Biochemist: This site on a bacterial HTH arsR-type domain-containing protein mixes charged arginines with small residues and aromatic rings. How does a minibinder cover such a surface while satisfying its polar groups?

The target is: MRLGPLLQAFGDPLRQHIVRRLAADGEAGCGDIDLPVTRATGSYHFRVLRQAGWTHTRRIGRERYISLRREDLETRFPGLLTALLKAADEDAA

The starting binder is: MSVKEMAEKLEKLMKKLLKAEDYDEADDLLVQIEEIIIKMLRENPKNINILKEIYDRVGKKEEAAYLIFKSAIEKSGLDEEMVKEFIELLEEN

Here is the predicted structure of the unmutated complex.
């Protein structure tokens, strides 16, 4: 994973919401993350996070479960997840 | 597959994507759509004109279509000035 793509993926408010939700609550079914967009738009945002290295997707039957690559993120960029989420919360306040 | 066949397949896939009701279906469609757009641009950058016609016909009102076409153009391997020009073409009224 590379810093530039990670930061670019995190720059979108909807993707910040997804990352925050996964950081707080852990793995979730993609359909269980409440997003105010179409399935097509939501799928795009999940793909952006996956390709940037933020998330891993586990497929079971027709269900897709998404989780943060938390250990990888912390190993590669110690403290970055916490700092970014804190900054995003302050920017939204 | 000919350019005509790729264009016909792309339009059909886009229509299905805009109607998708779950993320398993949407994710599979997005991958195929992105791959076709990239292939068309890599074979001949002038295929952007065909892509624009499809975009205007089925995607102009849809956030997902804009995001997907823009992303595929950015991933096409074309030089930066051409990528900028093609994205501006999508954004034209």
């Amino acid at each position: 994973m590379r810093l530039g793509p990670l930061l670019q993926a995190f720059g979108d408010p909807l993707r910040q919401h997804i990352v925050r939700r996964l950081a707080a609550d852990g793995e979730a079914g993609c359909g269980d993350i409440d997003l105010p967009v179409t399935r097509a738009t939501g799928s795009y945002h999940f793909r952006v996070l996956r390709q940037a290295g933020w998330t891993h997707t586990r497929r079971i039957g027709r269900e897709r479960y998404i989780s943060l690559r938390r250990e990888d993120l912390e190993t590669r960029f110690p403290g970055l997840l916490t700092a970014l989420l804190k900054a995003a919360d302050e920017d939204a306040a | 597959m000919s350019v005509k066949e790729m264009a016909e397949k792309l339009e059909k896939l886009m229509k299905k994507l805009l109607k998708a009701e779950d993320y398993d279906e949407a994710d599979d469609l997005l991958v195929q759509i992105e791959e076709i757009i990239i292939k068309m641009l890599r074979e001949n950058p002038k295929n952007i004109n065909i892509l624009k016609e499809i975009y205007d016909r089925v995607g102009k009102k849809e956030e997902a279509a804009y995001l997907i076409f823009k992303s595929a153009i950015e991933k096409s391997g074309l030089d930066e000035e051409m990528v900028k020009e093609f994205i501006e073409l999508l954004e034209e009224n």

Structural biologist: All structures and binding effects here are computed, with no experimental measurements behind them. Each mutant is compared with the parent, meaning the best design so far.

Biochemist: Take Tyr23Gln, in the binder's second helix.

Structural biologist: The tyrosine lies against target Cys30, Gly31, Arg39, Gly42, Ser43 and Phe46. Predicted binding is far weaker with glutamine. Of that patch it keeps only Cys30, probably because a flexible amide cannot cover the same surface as a broad ring.

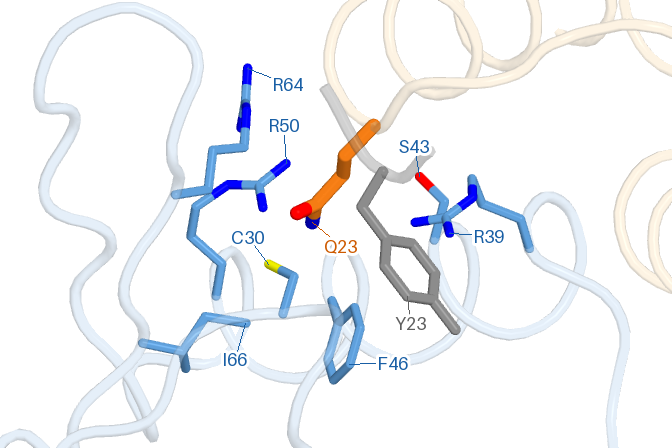
Tyr23Gln, with the old side chain gray, the new one orange, and target residues including Cys30, Arg39, Ser43 and Phe46 blue. Only one of the repeated predictions is pictured each time, with dashes for its possible hydrogen bonds; the text goes by what most predictions agree on, which may be fewer bonds.

Biochemist: What about Ala26Asn, a turn along?

Structural biologist: Alanine just grazes target Arg39 and Ser43. The mutant has lower predicted affinity. Asparagine hydrogen-bonds to Ser43, but binder Asp27 loses its backbone hydrogen bond to that serine and its salt bridge to target Arg64. The new bond seems to displace better ones.

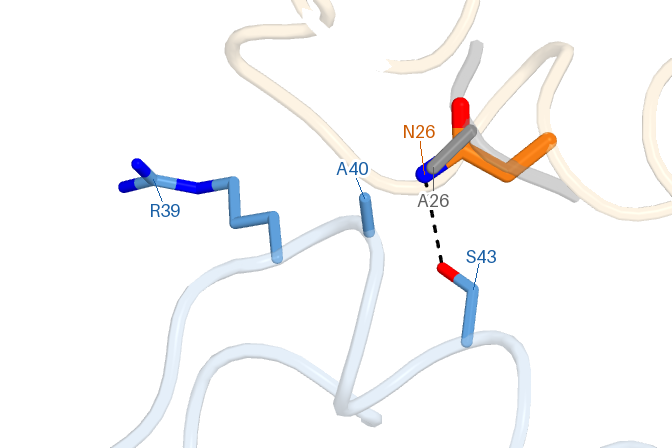
Ala26Asn beside target Arg39, Ala40 and Ser43.

Biochemist: And Asp22Asn with Leu67Val?

Structural biologist: Binder Asp22, in a loop, brushes target Arg39, while Leu67, in the fourth helix, rests on target Tyr44. Predicted binding is much weaker. Asparagine stays peripheral and valine still meets Tyr44, but binder Lys75 loses its hydrogen bond to target Gln51. Either the lost charge or the shorter side chain could be responsible.

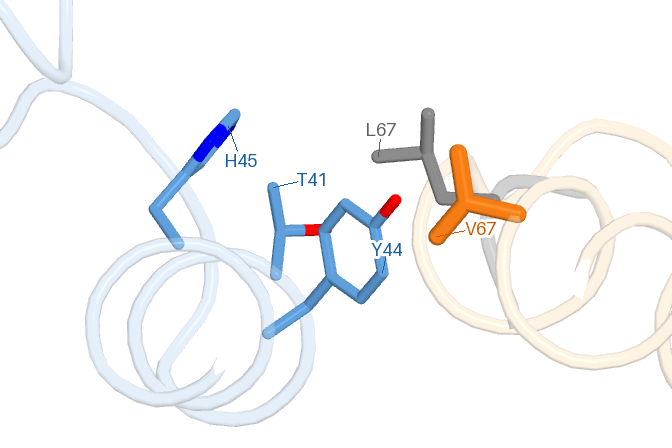
Leu67Val beside target Thr41, Tyr44 and His45.

Biochemist: What does Ala20Gly do?

Structural biologist: This loop alanine makes only glancing contact with target Arg39. With glycine, predicted affinity is far lower. The position has no stable target contact, but so small a loss hardly explains the result; glycine may loosen the loop.

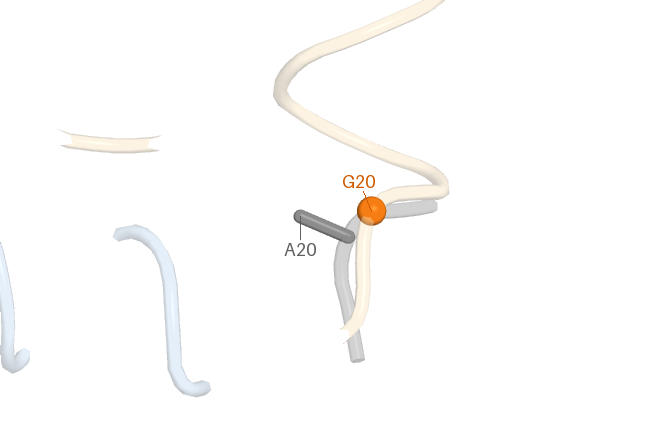
Ala20Gly, with no target residue near enough to draw.

Biochemist: And Leu17Val, in the first helix?

Structural biologist: Leucine sits against target Ala40. Predicted binding is about the same. The shorter valine scarcely reaches Ala40, which suggests that close packing from this position matters little.

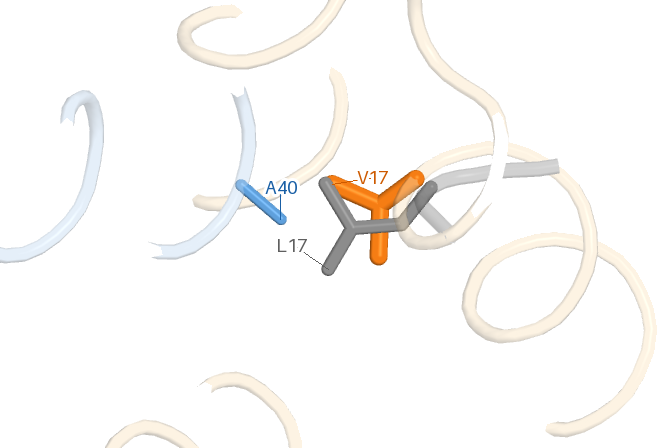
Leu17Val beside target Ala40.

Biochemist: How does Tyr23Ser with Leu67Trp fare?

Structural biologist: The tyrosine covers the patch around target Gly42 and Phe46, and the leucine meets target Tyr44. Predicted affinity is much lower. The binder cannot be placed reliably, so its new contacts are unknown. Losing the tyrosine ring is a plausible cause, though tryptophan's bulk may contribute.

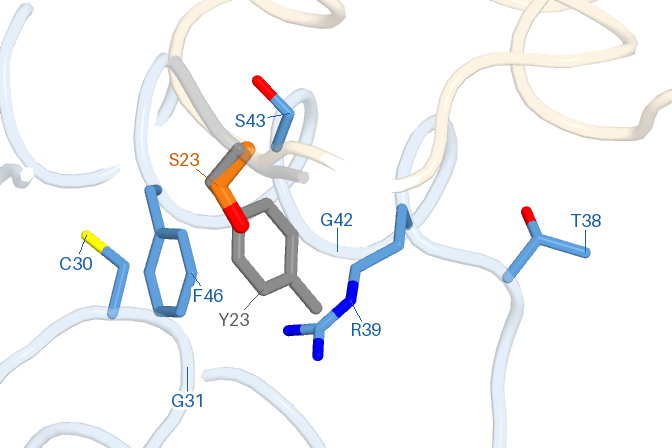
Tyr23Ser with target residues including Cys30, Arg39, Gly42 and Phe46.

Biochemist: What about Glu63Trp, in the fourth helix?

Structural biologist: Glutamate skims target Val37 and Thr41. Predicted binding is weaker after the edit. Tryptophan only brushes Thr41, so the binder apparently gives up a negative charge, suited to an arginine-rich site, without burying the ring in return.

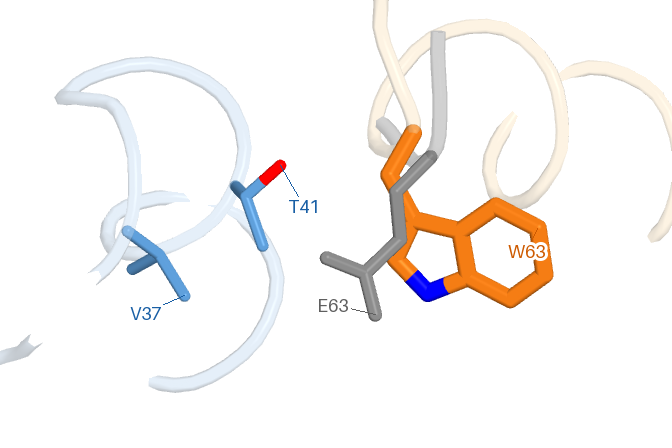
Glu63Trp beside target Val37 and Thr41.

Biochemist: And Leu30Met, in the second helix?

Structural biologist: Leucine nestles against target Ser43, Tyr44 and Arg47. Methionine gives lower predicted affinity. It keeps Ser43 and Tyr44 but misses Arg47, and binder Asp28 loses its salt bridge to target Arg64. Branched leucine may fit better than a flexible, unbranched chain.

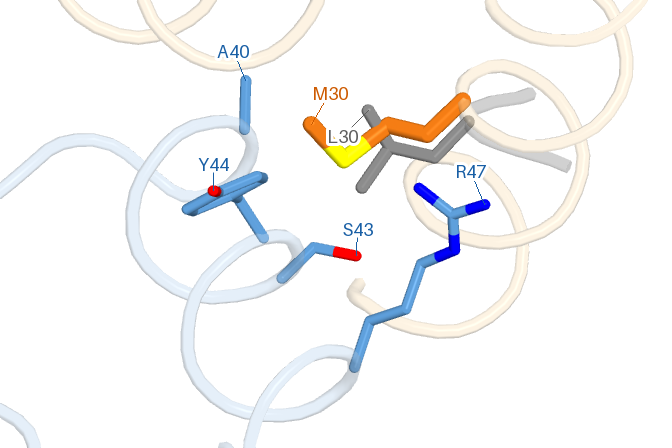
Leu30Met among target Ala40, Ser43, Tyr44 and Arg47.

Biochemist: Suppose Tyr23Thr comes with Ala26His.

Structural biologist: The tyrosine spans the target's Cys30 and Phe46 patch, with the alanine lightly touching target Arg39 and Ser43. Together the edits make predicted binding far weaker. Threonine leaves that patch for target Arg64. Histidine contacts target Arg39, Ala40 and Ser43, hydrogen-bonding to the serine, while binder Asp27 again loses its backbone bond there. Histidine's gains apparently cannot offset these losses.

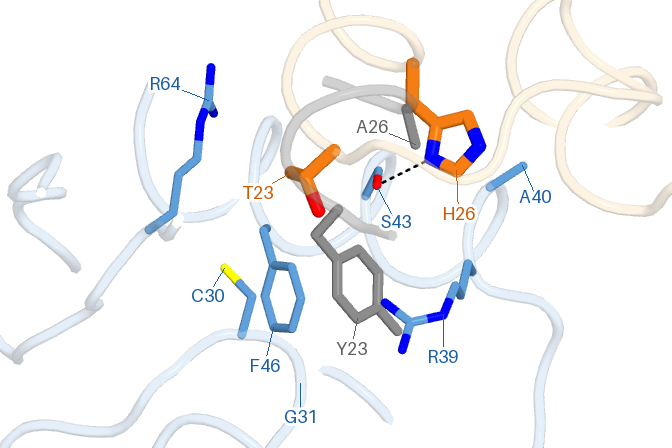
Tyr23Thr and Ala26His with target residues including Arg39, Ala40, Ser43, Phe46 and Arg64.

Biochemist: What happens with Glu63Asn?

Structural biologist: The glutamate lies at the fringe of target Val37 and Thr41. Predicted affinity is lower. Asparagine only grazes Thr41. Since small and large neutral replacements both do worse, the charge may matter, although the glutamate shows no salt bridge to the target.

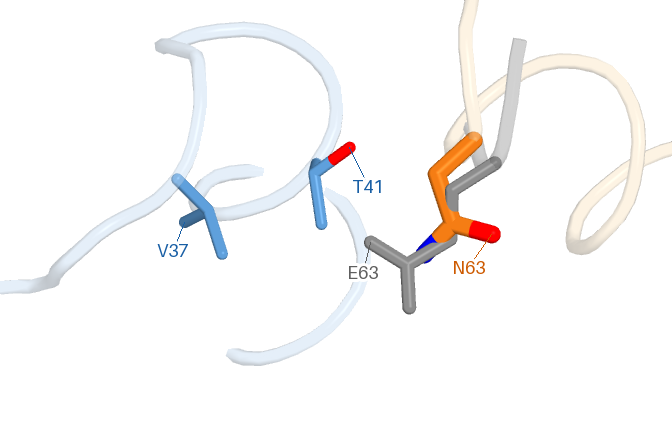
Glu63Asn beside target Val37 and Thr41.

Biochemist: And Ala64Val with Leu67Arg?

Structural biologist: In the binder's fourth helix, Ala64 rests on target Ala40 and Thr41, and Leu67 on target Tyr44. Predicted binding is much weaker for the pair. Those contacts persist, and the arginine forms a salt bridge with target Asp12 but also approaches target Arg15. Charge repulsion or crowding by valine could be the cost.

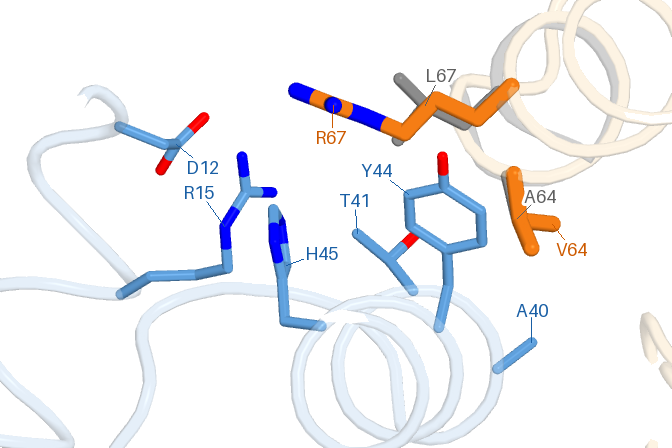
Ala64Val and Leu67Arg with target residues including Asp12, Arg15, Ala40, Thr41 and Tyr44.

Biochemist: What about Ala20Val with Lys61Ser?

Structural biologist: Both sit in binder loops; the alanine brushes target Arg39, and the lysine has no lasting target contact. Predicted binding is stronger, so this mutant becomes the parent. Valine settles against target Ala40, while serine makes no stable contact. Binder Glu62 gains hydrogen bonds to target Thr38 and Thr41, though these also appear in poorer mutants. Binder Asp28 loses its salt bridges, and Leu30 its contact with target Arg47. Valine's nonpolar packing may help, but neither edit is tested alone.

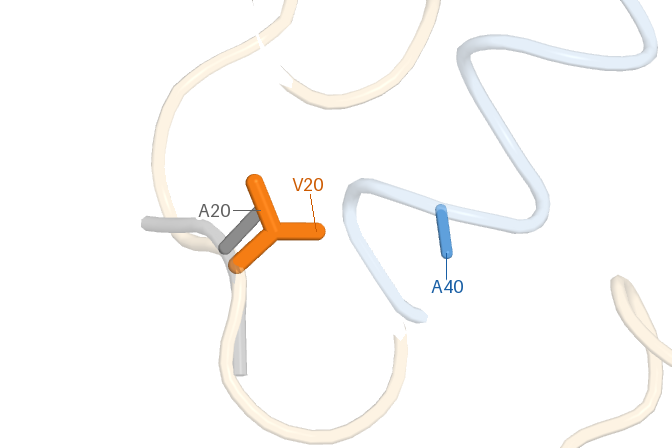
Ala20Val beside target Ala40.

Biochemist: On that parent, what do Leu30Ala and Ile68Leu do?

Structural biologist: Binder Leu30 meets target Ser43 and Tyr44, and Ile68, in the binder's fourth helix, also leans on Tyr44. Predicted affinity is far lower. Both replacements merely graze target Arg47, and binder Val20 slips off target Ala40. Uncovering the target's Tyr44 ring is the likely problem, with each edit's share unknown.

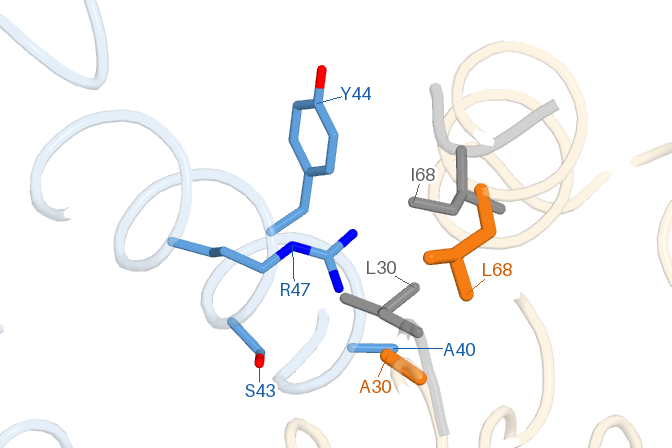
Leu30Ala and Ile68Leu with target Ala40, Ser43, Tyr44 and Arg47.

Biochemist: And Glu21Arg with Tyr23Gly?

Structural biologist: The loop glutamate skims target Arg39, part of the patch under the tyrosine. Predicted binding is far weaker. Arginine also skims Arg39, and glycine makes only faint contact with target Arg39, Ser43 and Arg64. The missing ring probably matters, as in the other Tyr23 mutants, though the charge reversal may add to it.

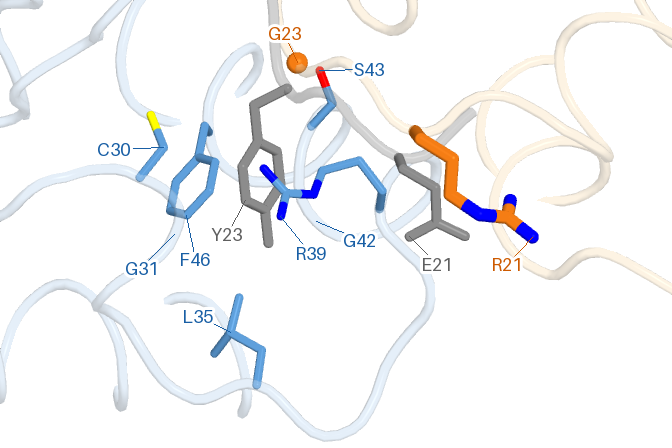
Glu21Arg and Tyr23Gly with target residues including Cys30, Arg39, Ser43 and Phe46.

Biochemist: How about Lys75Glu, in the fourth helix?

Structural biologist: In this parent, the lysine sits near the like charge of target Arg47. Predicted affinity is essentially unchanged. Glutamate finds no steady partner on the target, so the repulsion it removes is probably mild.

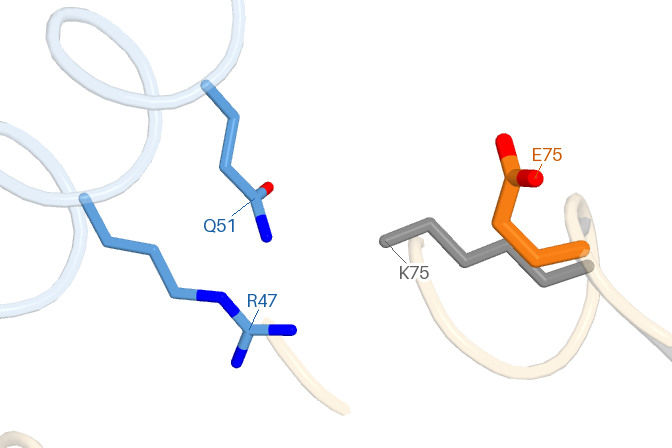
Lys75Glu near target Arg47 and Gln51.

Biochemist: And Glu21Gln?

Structural biologist: The glutamate lightly touches target Arg39. Predicted binding stays about level, and the parent is kept. Gln21 makes a backbone hydrogen bond to that arginine, perhaps balancing the loss of charge attraction.

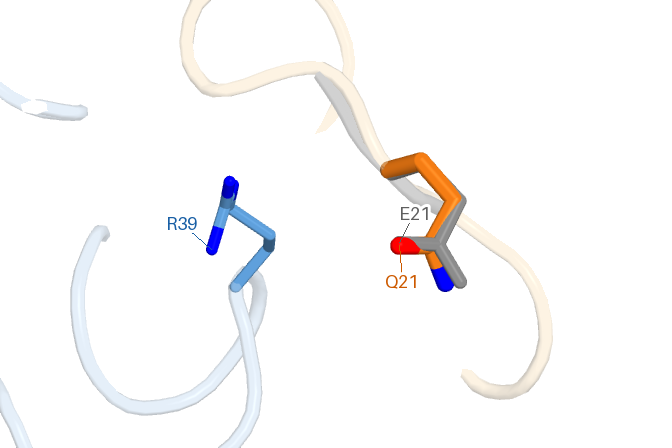
Glu21Gln beside target Arg39.

Biochemist: What does Val31Gln do, in the second helix?

Structural biologist: Valine scarcely reaches target Arg47. Predicted affinity is higher, and the edit joins the parent. Glutamine lies against Arg47, and binder Asp27 gains a salt bridge to it. Binder Lys75 trades its proximity to that arginine for a hydrogen bond to target Gln51. The longer, polar side chain may hold Arg47 in a more favorable position.

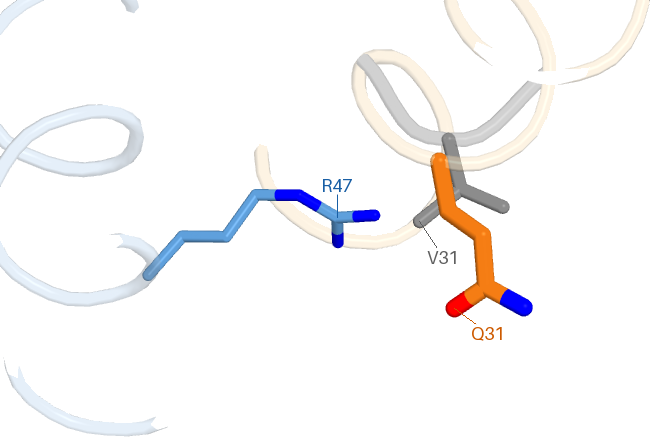
Val31Gln beside target Arg47.

Biochemist: And Asp22Ser?

Structural biologist: In this parent, the loop aspartate grazes target Arg62. Predicted binding hardly changes, so the edit is not carried forward. Serine brushes target Arg39, and binder Asp28 regains its salt bridge to target Arg64. The charge on binder Asp22 seems dispensable here.

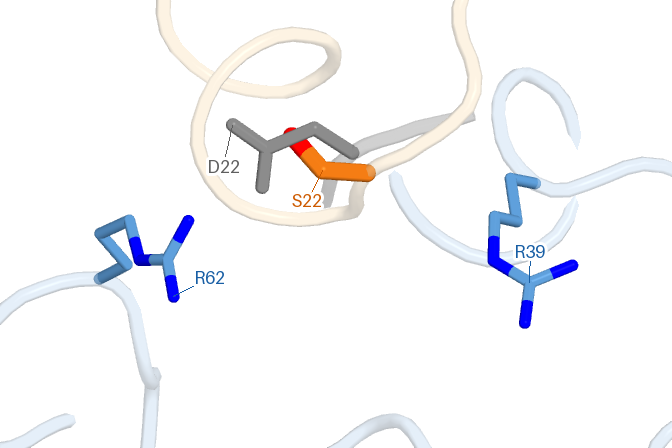
Asp22Ser near target Arg39 and Arg62.

Biochemist: Which design comes out best overall?

Structural biologist: The one carrying Ala20Val, Val31Gln and Lys61Ser. Its predicted binding is stronger than the starting binder's, and its interface is modelled with confidence.

Its sequence is: MSVKEMAEKLEKLMKKLLKVEDYDEADDLLQQIEEIIIKMLRENPKNINILKEIYDRVGKSEEAAYLIFKSAIEKSGLDEEMVKEFIELLEEN

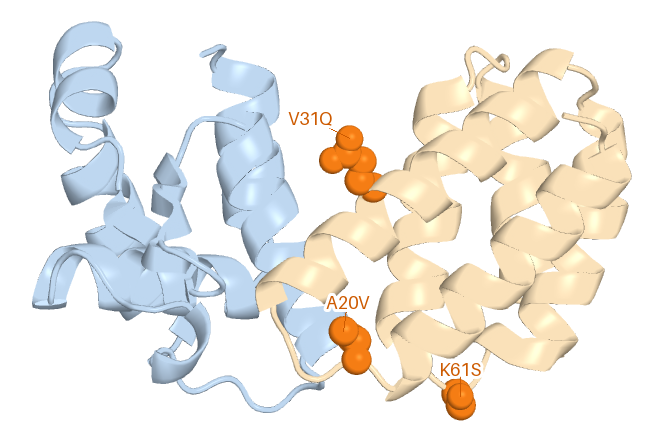
The whole final complex, with the target pale blue, the binder pale orange, and side chains that differ from the start as orange spheres.

Biochemist: So what does this target want from a binder?

Structural biologist: The predictions favor a broad ring at binder position 23, where tyrosine covers the patch around target Gly31, Gly42 and Phe46. They also favor substantial nonpolar side chains around target Tyr44, supplied by binder Leu30, Leu67 and Ile68. Compact nonpolar residues, binder Val20 and Ala64, meet target Ala40.

Around that core, acidic and polar groups suit the arginines. Binder Asp24 pairs with target Arg59 and Arg64, Asp27 with target Arg47, Arg50 and Arg64, and Glu34 with target Arg47, where binder Gln31 is preferred to valine. Binder Glu62 hydrogen-bonds to target Thr38 and Thr41, and its neighbor Glu63 seems best left acidic.

In the binder, the predictions argue against shrinking Tyr23, replacing Leu30, putting glycine at position 20 or enlarging Ala26. Changing Leu67 also looks risky, though that evidence comes only from paired edits. An added hydrogen bond or salt bridge is no guarantee of higher predicted affinity, especially when it disturbs contacts already in place.